Interviewer: The target is the bacterial large ribosomal subunit protein bL9: MKVIFLQDVRGKGKQGEVKEVPDGYARNMLFPNKLAELATGGALKKLEEAQVRYEKENEELKKHVDELLRKINERALEFTLKSDKEGSVFGSITKEAILTALRSAGLVTKERVEIDIDRPIKAFGEHKIPLRLRGGITGELKILVRPEK

The starting minibinder is: MIDELIELIDMIENLEMRRARNFAKEHGLSKKQRKRLYKKARKKAQKQGQELFKAFLKAINKQ

Folding the sequences together gives this model.
């Protein structure tokens, strides 16, 4: 018997899944407990139509993502600091300088990202800069700091 | 472009939540079943938004 699972049933099916199950299991366990419903021809057709719409919308989202990511590949983000003869670094890379570089590269048009560093960057090499967006979305921006003559 | 990223994150969330709400309505889900479904949809959307932000930063960091 084909059924549509209305919620996850461990070892048997996932919510929204269409699956063949033994008839007795469906009649005595799934249907009485509202864990699944009979997969009628009409119900299956509606599920297929919903899946097609979802896939179409998701594919259009992927196109927008690809376009956004393509724009980034044409930009560079570089920083330099001066040093003295002893290797001591002059100046620092502030979070304001990082925001300015992002704007200059065309990566940020409004200030909607938080740069989560406690102190300006005062060392050469690669640095991972924590960034924060809304809704608990976070990431790390890698910057490269090189010596300047 | 971060504004565009945030808009895409919002679109992902709207898509997942609309799909969940439509399924719940179409199949007459109970209040408890709806709560589980919406929680799962929000979690999926949040994961997708997190992956998108990571991909965005990876593209920047590639330079």
């Amino acid at each position: 018997m084909k059924v549509i699972f209305l919620q996850d049933v461990r070892g048997k099916g996932k919510q929204g899944e269409v699956k063949e199950v033994p008839d007795g299991y469906a009649r005595n366990m799934l249907f009485p407990n509202k864990l699944a419903e009979l997969a009628t021809g009409g119900a299956l057709k509606k599920l297929e139509e919903a899946q097609v719409r979802y896939e179409k919308e998701n594919e259009e989202l992927k196109k927008h993502v690809d376009e956004l990511l393509r724009k980034i590949n044409e930009r560079a983000l570089e920083f330099t600091l001066k040093s003295d003869k002893e290797g001591s670094v002059f100046g620092s890379i502030t979070k304001e300088a990082i925001l300015t570089a992002l704007r200059s590269a065309g990566l940020v048009t409004k200030e909607r990202v938080e740069i989560d560093i406690d102190r300006p960057i005062k060392a050469f090499g690669e640095h991972k800069i924590p960034l924060r967006l809304r809704g608990g979305i976070t990431g790390e921006l890698k910057i490269l700091v090189r010596p300047e003559k | 472009m971060i504004d565009e990223l945030i808009e895409l994150i919002d679109m992902i969330e709207n898509l997942e939540m609309r799909r969940a709400r439509n399924f719940a309505k179409e199949h007459g889900l109970s209040k408890k079943q709806r709560k589980r479904l919406y929680k799962k949809a929000r979690k999926k959307a949040q994961k997708q938004g997190q992956e998108l932000f990571k991909a965005f930063l990876k593209a920047i960091n590639k330079q």

Designer: All structures and binding changes here are computed predictions, not measurements.

Interviewer: The first candidate swaps isoleucine 6 to methionine in the binder's first helix. What happens?

Designer: It is predicted to bind more tightly. Isoleucine rests against the target's Arg112, whereas methionine reaches Glu111, Leu133 and Arg134. Its longer, flexible side chain probably fits better between the leucine and the nonpolar stems of those charged residues. This becomes the template for further swaps.

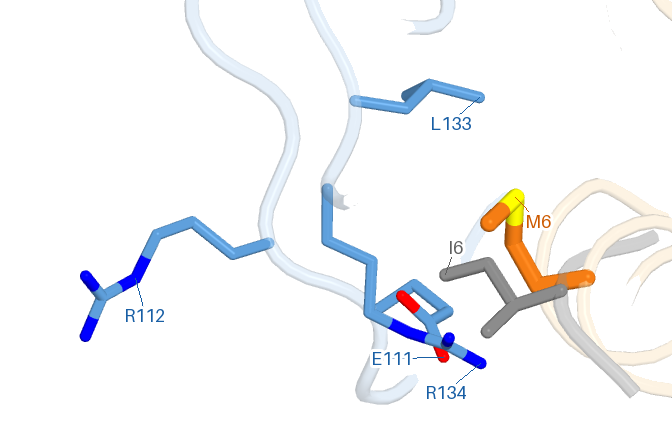
Isoleucine 6 to methionine near target Glu111, Arg112, Leu133 and Arg134, with the old side chain gray, the new orange and the target's residues blue. Throughout, dashed lines are the polar contacts of just the one model drawn; some don't hold up in repeat predictions, and the text doesn't count them.

Interviewer: What about leucine 15 to valine, along the same helix?

Designer: The prediction is essentially unchanged, so the template stays. The shorter valine loses the target's Asn58 but keeps Tyr54, Glu57 and Leu61, which apparently suffices.

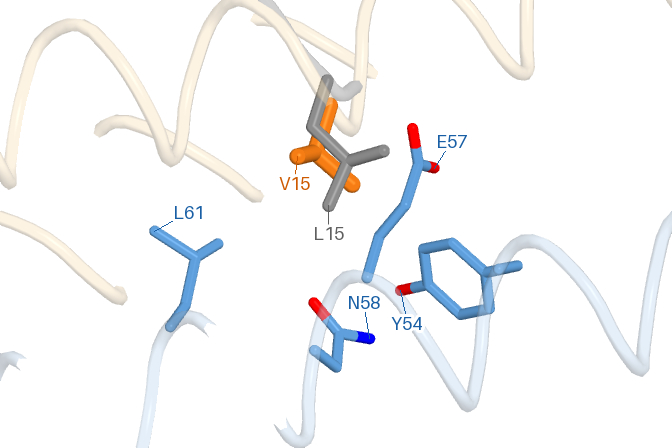
Leucine 15 to valine beside target Tyr54, Glu57, Asn58 and Leu61.

Interviewer: Now leucine 8 to isoleucine, leucine 15 to phenylalanine, glycine 49 to alanine and isoleucine 60 to leucine?

Designer: That candidate comes out behind in the prediction. Ile8 keeps the same partners, while in the second helix Ala49 gains the target's Ile137 and Leu60 adds Glu74 and Leu141. However, Phe15 misses the target's Asn58, and the binder's Glu16 lets go of target Tyr54. The bulky ring may disturb its neighbors, but no swap is isolated here.

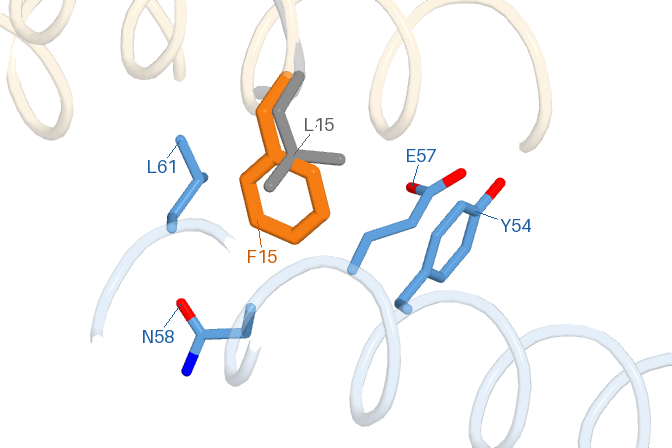
Leucine 15 to phenylalanine with target Tyr54, Glu57, Asn58 and Leu61.

Interviewer: And arginine 19 to histidine, in the first helix?

Designer: It is predicted to be tolerated, without displacing the template. Histidine gives up a hydrogen bond to the target's Gln51, stays against Tyr54 and picks up Ala50, seemingly an even trade.

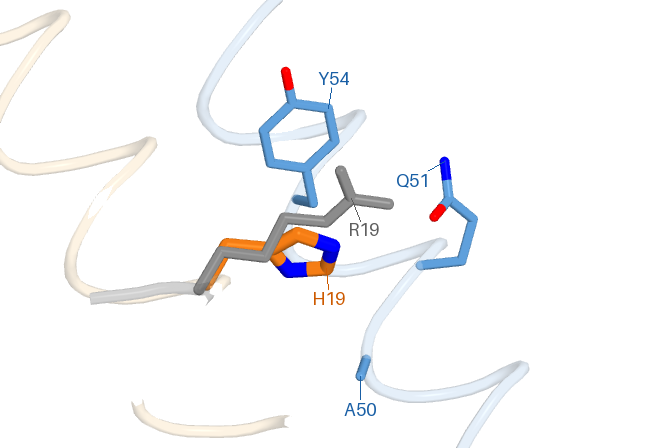
Arginine 19 to histidine near target Ala50, Gln51 and Tyr54.

Interviewer: Suppose we combine leucine 8 to phenylalanine, phenylalanine 23 to proline, leucine 57 to alanine and alanine 59 to arginine?

Designer: Predicted binding is far weaker. Pro23 abandons the target's Gln15, Gly16 and Leu47, and proline, lacking a backbone amide hydrogen, may also distort the first helix. Ala57 hardly reaches the target strand that leucine lay against. Phe8 keeps its partners and Arg59 adds a hydrogen bond to the target's Leu69 backbone, so positions 23 and 57 are the likelier causes.

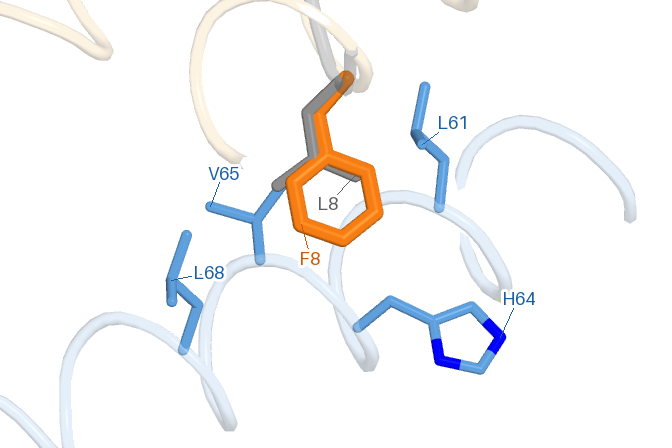
Leucine 8 to phenylalanine among target Leu61, His64, Val65 and Leu68.

Interviewer: How does leucine 15 to phenylalanine do alone?

Designer: It is predicted to bind more weakly. The ring touches the same target residues as leucine, but the binder's Glu16 loses its hydrogen bond to target Tyr54, and Arg19 its bond to target Gln51. The binder's Asn22 bonds to that tyrosine instead. Since valine is tolerated, extra bulk probably unsettles this polar network.

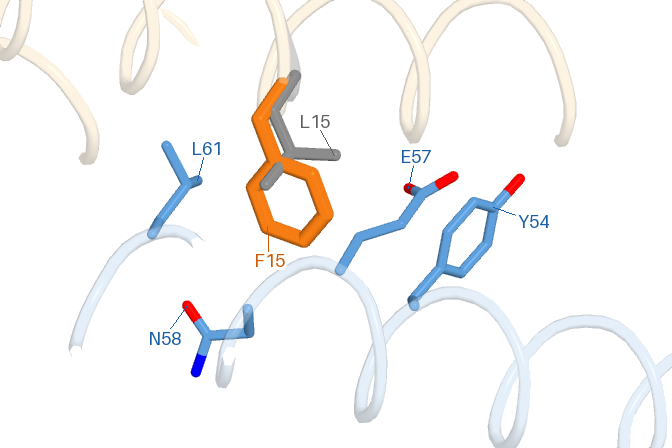
Leucine 15 to phenylalanine against target Tyr54, Glu57, Asn58 and Leu61.

Interviewer: Take leucine 29 to isoleucine, leucine 37 to glutamate, phenylalanine 56 to alanine and leucine 57 to isoleucine.

Designer: Together they are predicted to be damaging. Ala56 largely vacates the target's Leu69 and Ile72, Ile57 pulls back from Gly139 and Glu140, and Ile29, in the connecting loop, slips off Leu6. Glu37 gains a hydrogen bond to the target's Gln15, apparently too little to repay the lost packing.

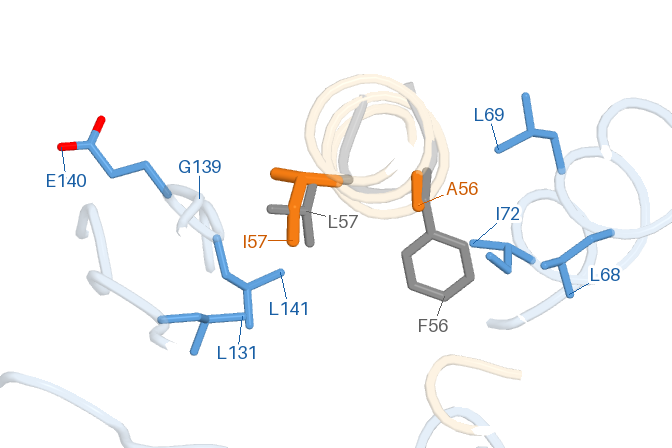
Leucine 57 to isoleucine and phenylalanine 56 to alanine near target Leu69, Ile72, Gly139 and Glu140.

Interviewer: What of arginine 19 to glutamate, alanine 55 to aspartate, alanine 59 to leucine and isoleucine 60 to leucine?

Designer: This falls far behind in the prediction. No reliable bound arrangement emerges, so contacts cannot explain it. In the template, Ala55 and Ala59 sit near the target's Leu69 and Ile72, where added charge or bulk might fit poorly, but that is conjecture.

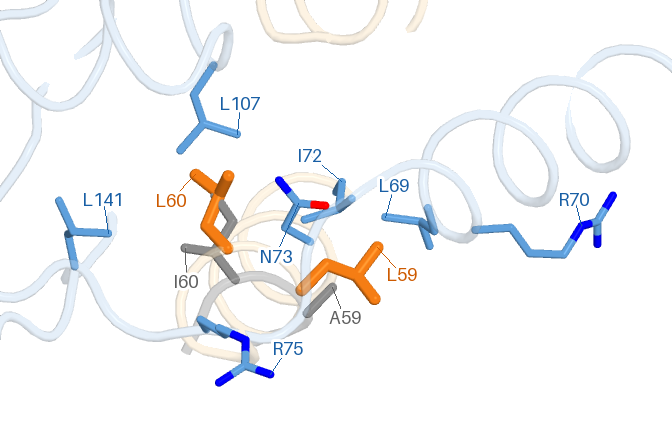
Isoleucine 60 to leucine and alanine 59 to leucine, laid onto the template's pose near target Leu69, Ile72, Leu107 and Leu141.

Interviewer: And leucine 15 to valine, arginine 19 to histidine, glutamine 46 to histidine and isoleucine 60 to tyrosine?

Designer: The set is predicted to be advantageous, and all four enter the template. Tyr60 keeps the target's Ile72 and Leu107, adds Glu74 and Leu141, and hydrogen-bonds to the Arg75 backbone. A large ring with a polar tip plausibly suits this hydrophobic patch and its polar rim. His46, in the second helix, retains a bond to the target's Gly135 backbone and adds contact with Gly136. Val15 and His19 were each neutral alone, which points toward positions 46 or 60 without separating them.

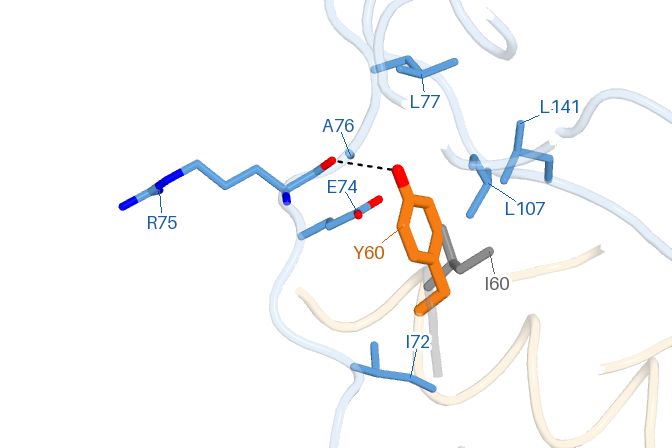
Isoleucine 60 to tyrosine among target Ile72, Glu74, Arg75, Leu107 and Leu141.

Interviewer: Does lysine 40 to arginine, in the second helix, matter?

Designer: Predicted binding stays about level, and the template keeps lysine. Both positive side chains form a salt bridge with the target's Asp8. Arginine adds a hydrogen bond to target Gln15, but the binder's Phe23 and Arg36 lose contacts, perhaps cancelling the gain.

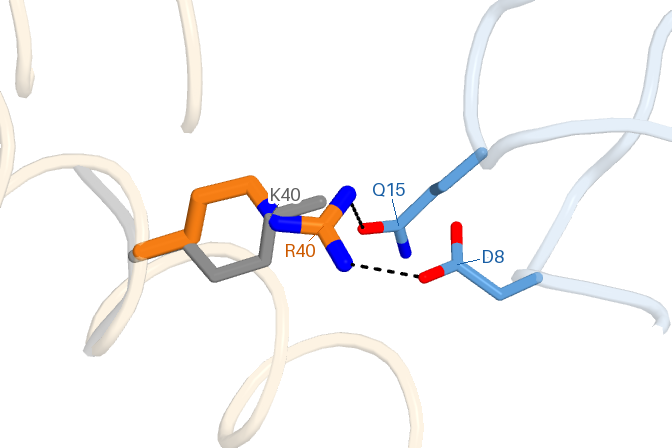
Lysine 40 to arginine beside target Asp8 and Gln15.

Interviewer: How about leucine 8 to isoleucine by itself?

Designer: The prediction hardly moves, so leucine stays. Isoleucine loses the target's Leu68 but still covers His64 and Val65. Either aliphatic shape seems adequate against this target helix.

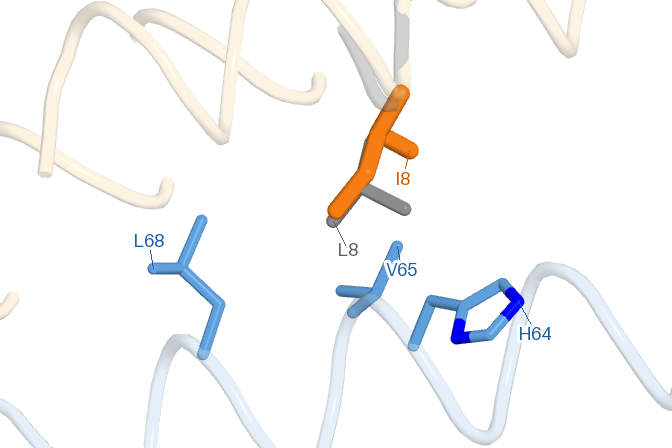
Leucine 8 to isoleucine facing target His64, Val65 and Leu68.

Interviewer: Consider isoleucine 2 to leucine, glutamate 4 to alanine, phenylalanine 23 to tyrosine and phenylalanine 53 to asparagine.

Designer: That combination is predicted to bind much more weakly. Tyr23 bonds to the target's Phe5 backbone but leaves Ile4, Leu6 and Gln15. Asn53, in the second helix, bonds to the target's Thr138 backbone but leaves Leu133 and Gly139. Leu2 and Ala4 also shed packing. The new hydrogen bonds probably cannot replace so much nonpolar contact, though the blame cannot be divided.

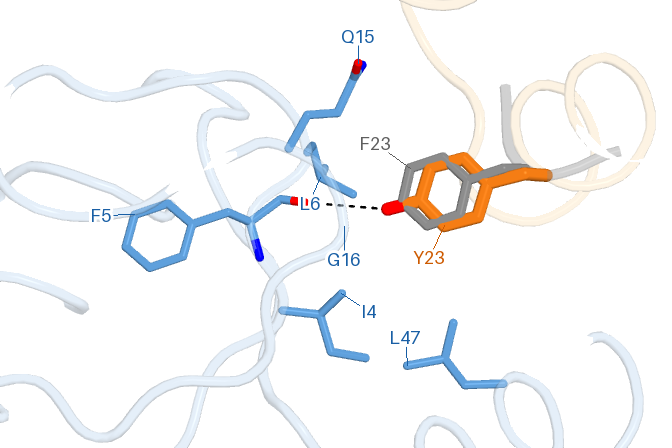
Phenylalanine 23 to tyrosine near target Ile4, Phe5, Leu6, Gln15 and Leu47.

Interviewer: Then isoleucine 2 to leucine, phenylalanine 53 to isoleucine, tyrosine 60 to phenylalanine and glutamine 63 to lysine?

Designer: The prediction puts it behind the template. Phe60 keeps tyrosine's packing but, without the hydroxyl, loses the bond to the target's Arg75 backbone. Ile53 no longer covers the target's Thr138 and Gly139, and the terminal Lys63 drifts from Ile72 and Glu74. Leu2 trades packing on target Leu107 for Leu133. Several of these changes could contribute.

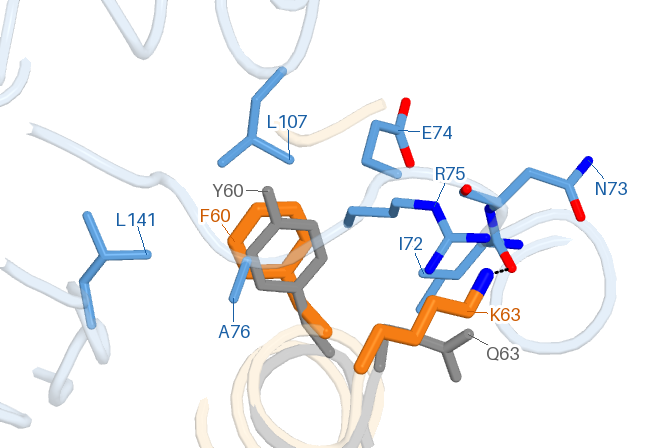
Tyrosine 60 to phenylalanine and glutamine 63 to lysine near target Ile72, Glu74, Arg75 and Leu141.

Interviewer: What follows from histidine 19 to arginine, asparagine 22 to arginine, phenylalanine 23 to methionine and histidine 46 to glutamine?

Designer: Weaker binding is predicted. Arg19 recovers its bond to the target's Gln51, and Gln46 bonds to the Gly136 backbone. But Arg22 sits near the target's Arg53, inviting repulsion, and Met23 loses Ile4, Gly16 and Leu47. The like charges and the missing ring are both plausible causes.

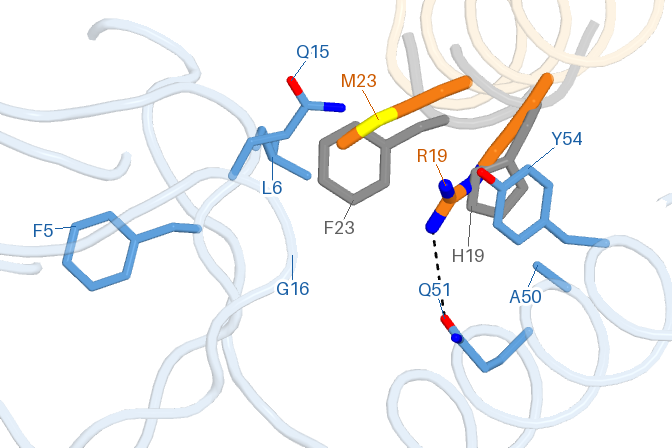
Phenylalanine 23 to methionine and histidine 19 to arginine near target Leu6, Gln15, Gln51 and Tyr54.

Interviewer: And histidine 46 to glutamine alone?

Designer: It is predicted to make little difference, so histidine remains. Glutamine loses the bond to the target's Gly135 backbone and only grazes that stretch. Those contacts seem dispensable, which strengthens the inference that Tyr60 drives the earlier gain.

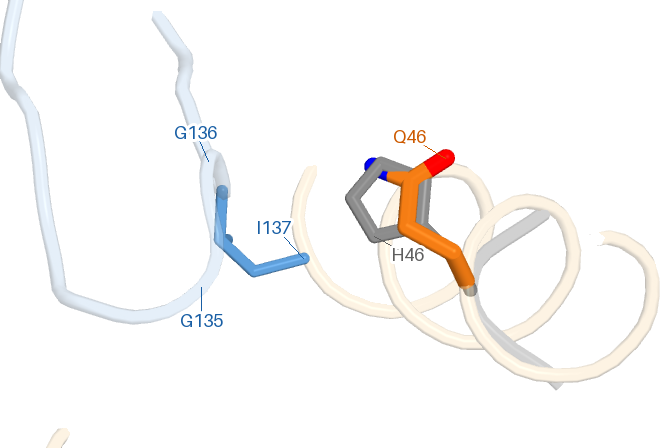
Histidine 46 to glutamine beside target Gly135, Gly136 and Ile137.

Interviewer: What about aspartate 3 to asparagine, glutamate 16 to arginine, glutamate 26 to aspartate and tyrosine 60 to threonine?

Designer: These swaps come out behind in the prediction. The small Thr60 retains only the target's Leu141. Asn3 keeps a bond to target Thr109 but loses the backbone bonds along that loop. Asp26 loses the salt bridge to target Lys46, while Arg16 still bonds to target Tyr54. Positions 3 and 60 give up the most, though neither is isolated.

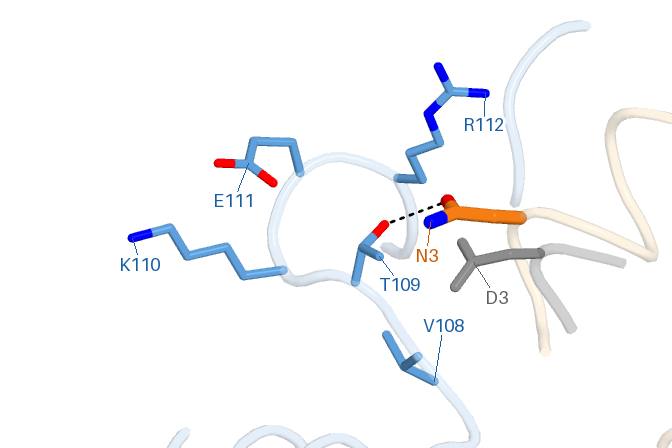
Aspartate 3 to asparagine against the target loop from Val108 to Arg112.

Interviewer: And glutamate 26 to asparagine, late in the first helix?

Designer: It is predicted to be tolerated, with no advantage over the template. The uncharged asparagine still touches the target's Lys46 but forms no salt bridge, suggesting that this charge pair contributes little.

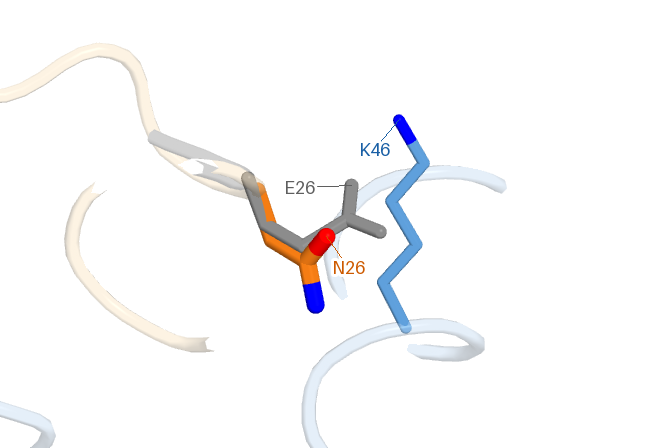
Glutamate 26 to asparagine next to target Lys46.

Interviewer: Which design is best overall?

Designer: The template carrying Met6, Val15, His19, His46 and Tyr60, which is predicted to bind more tightly than the start: MIDELMELIDMIENVEMRHARNFAKEHGLSKKQRKRLYKKARKKAHKQGQELFKAFLKAYNKQ

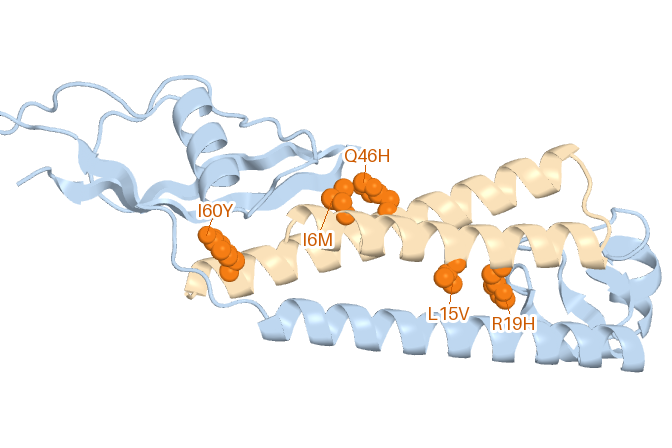
The final complex, with the target pale blue, the binder pale orange and side chains that differ from the start as orange spheres.

Interviewer: So what does this target want from a binder?

Designer: The predictions favor well-fitted nonpolar packing from both helices. Methionine at binder position 6, reaching the target's Leu133, is the one gain shown by a single swap. Tyrosine at 60 probably helps by covering the target's Ile72, Leu107 and Leu141 while bonding to nearby backbone. Phenylalanines at 23, 53 and 56, leucine at 57 and aspartate at 3 look worth keeping, although that evidence comes from combined swaps.

Position 15 suits leucine or valine, and position 8 leucine or isoleucine. There is latitude at 19, 26 and 46, and either lysine or arginine serves at 40.

The predictions argue against phenylalanine at 15 and, less certainly, against a mid-helix proline, a positive charge beside the target's Arg53, and giving up hydrophobic coverage for an extra hydrogen bond.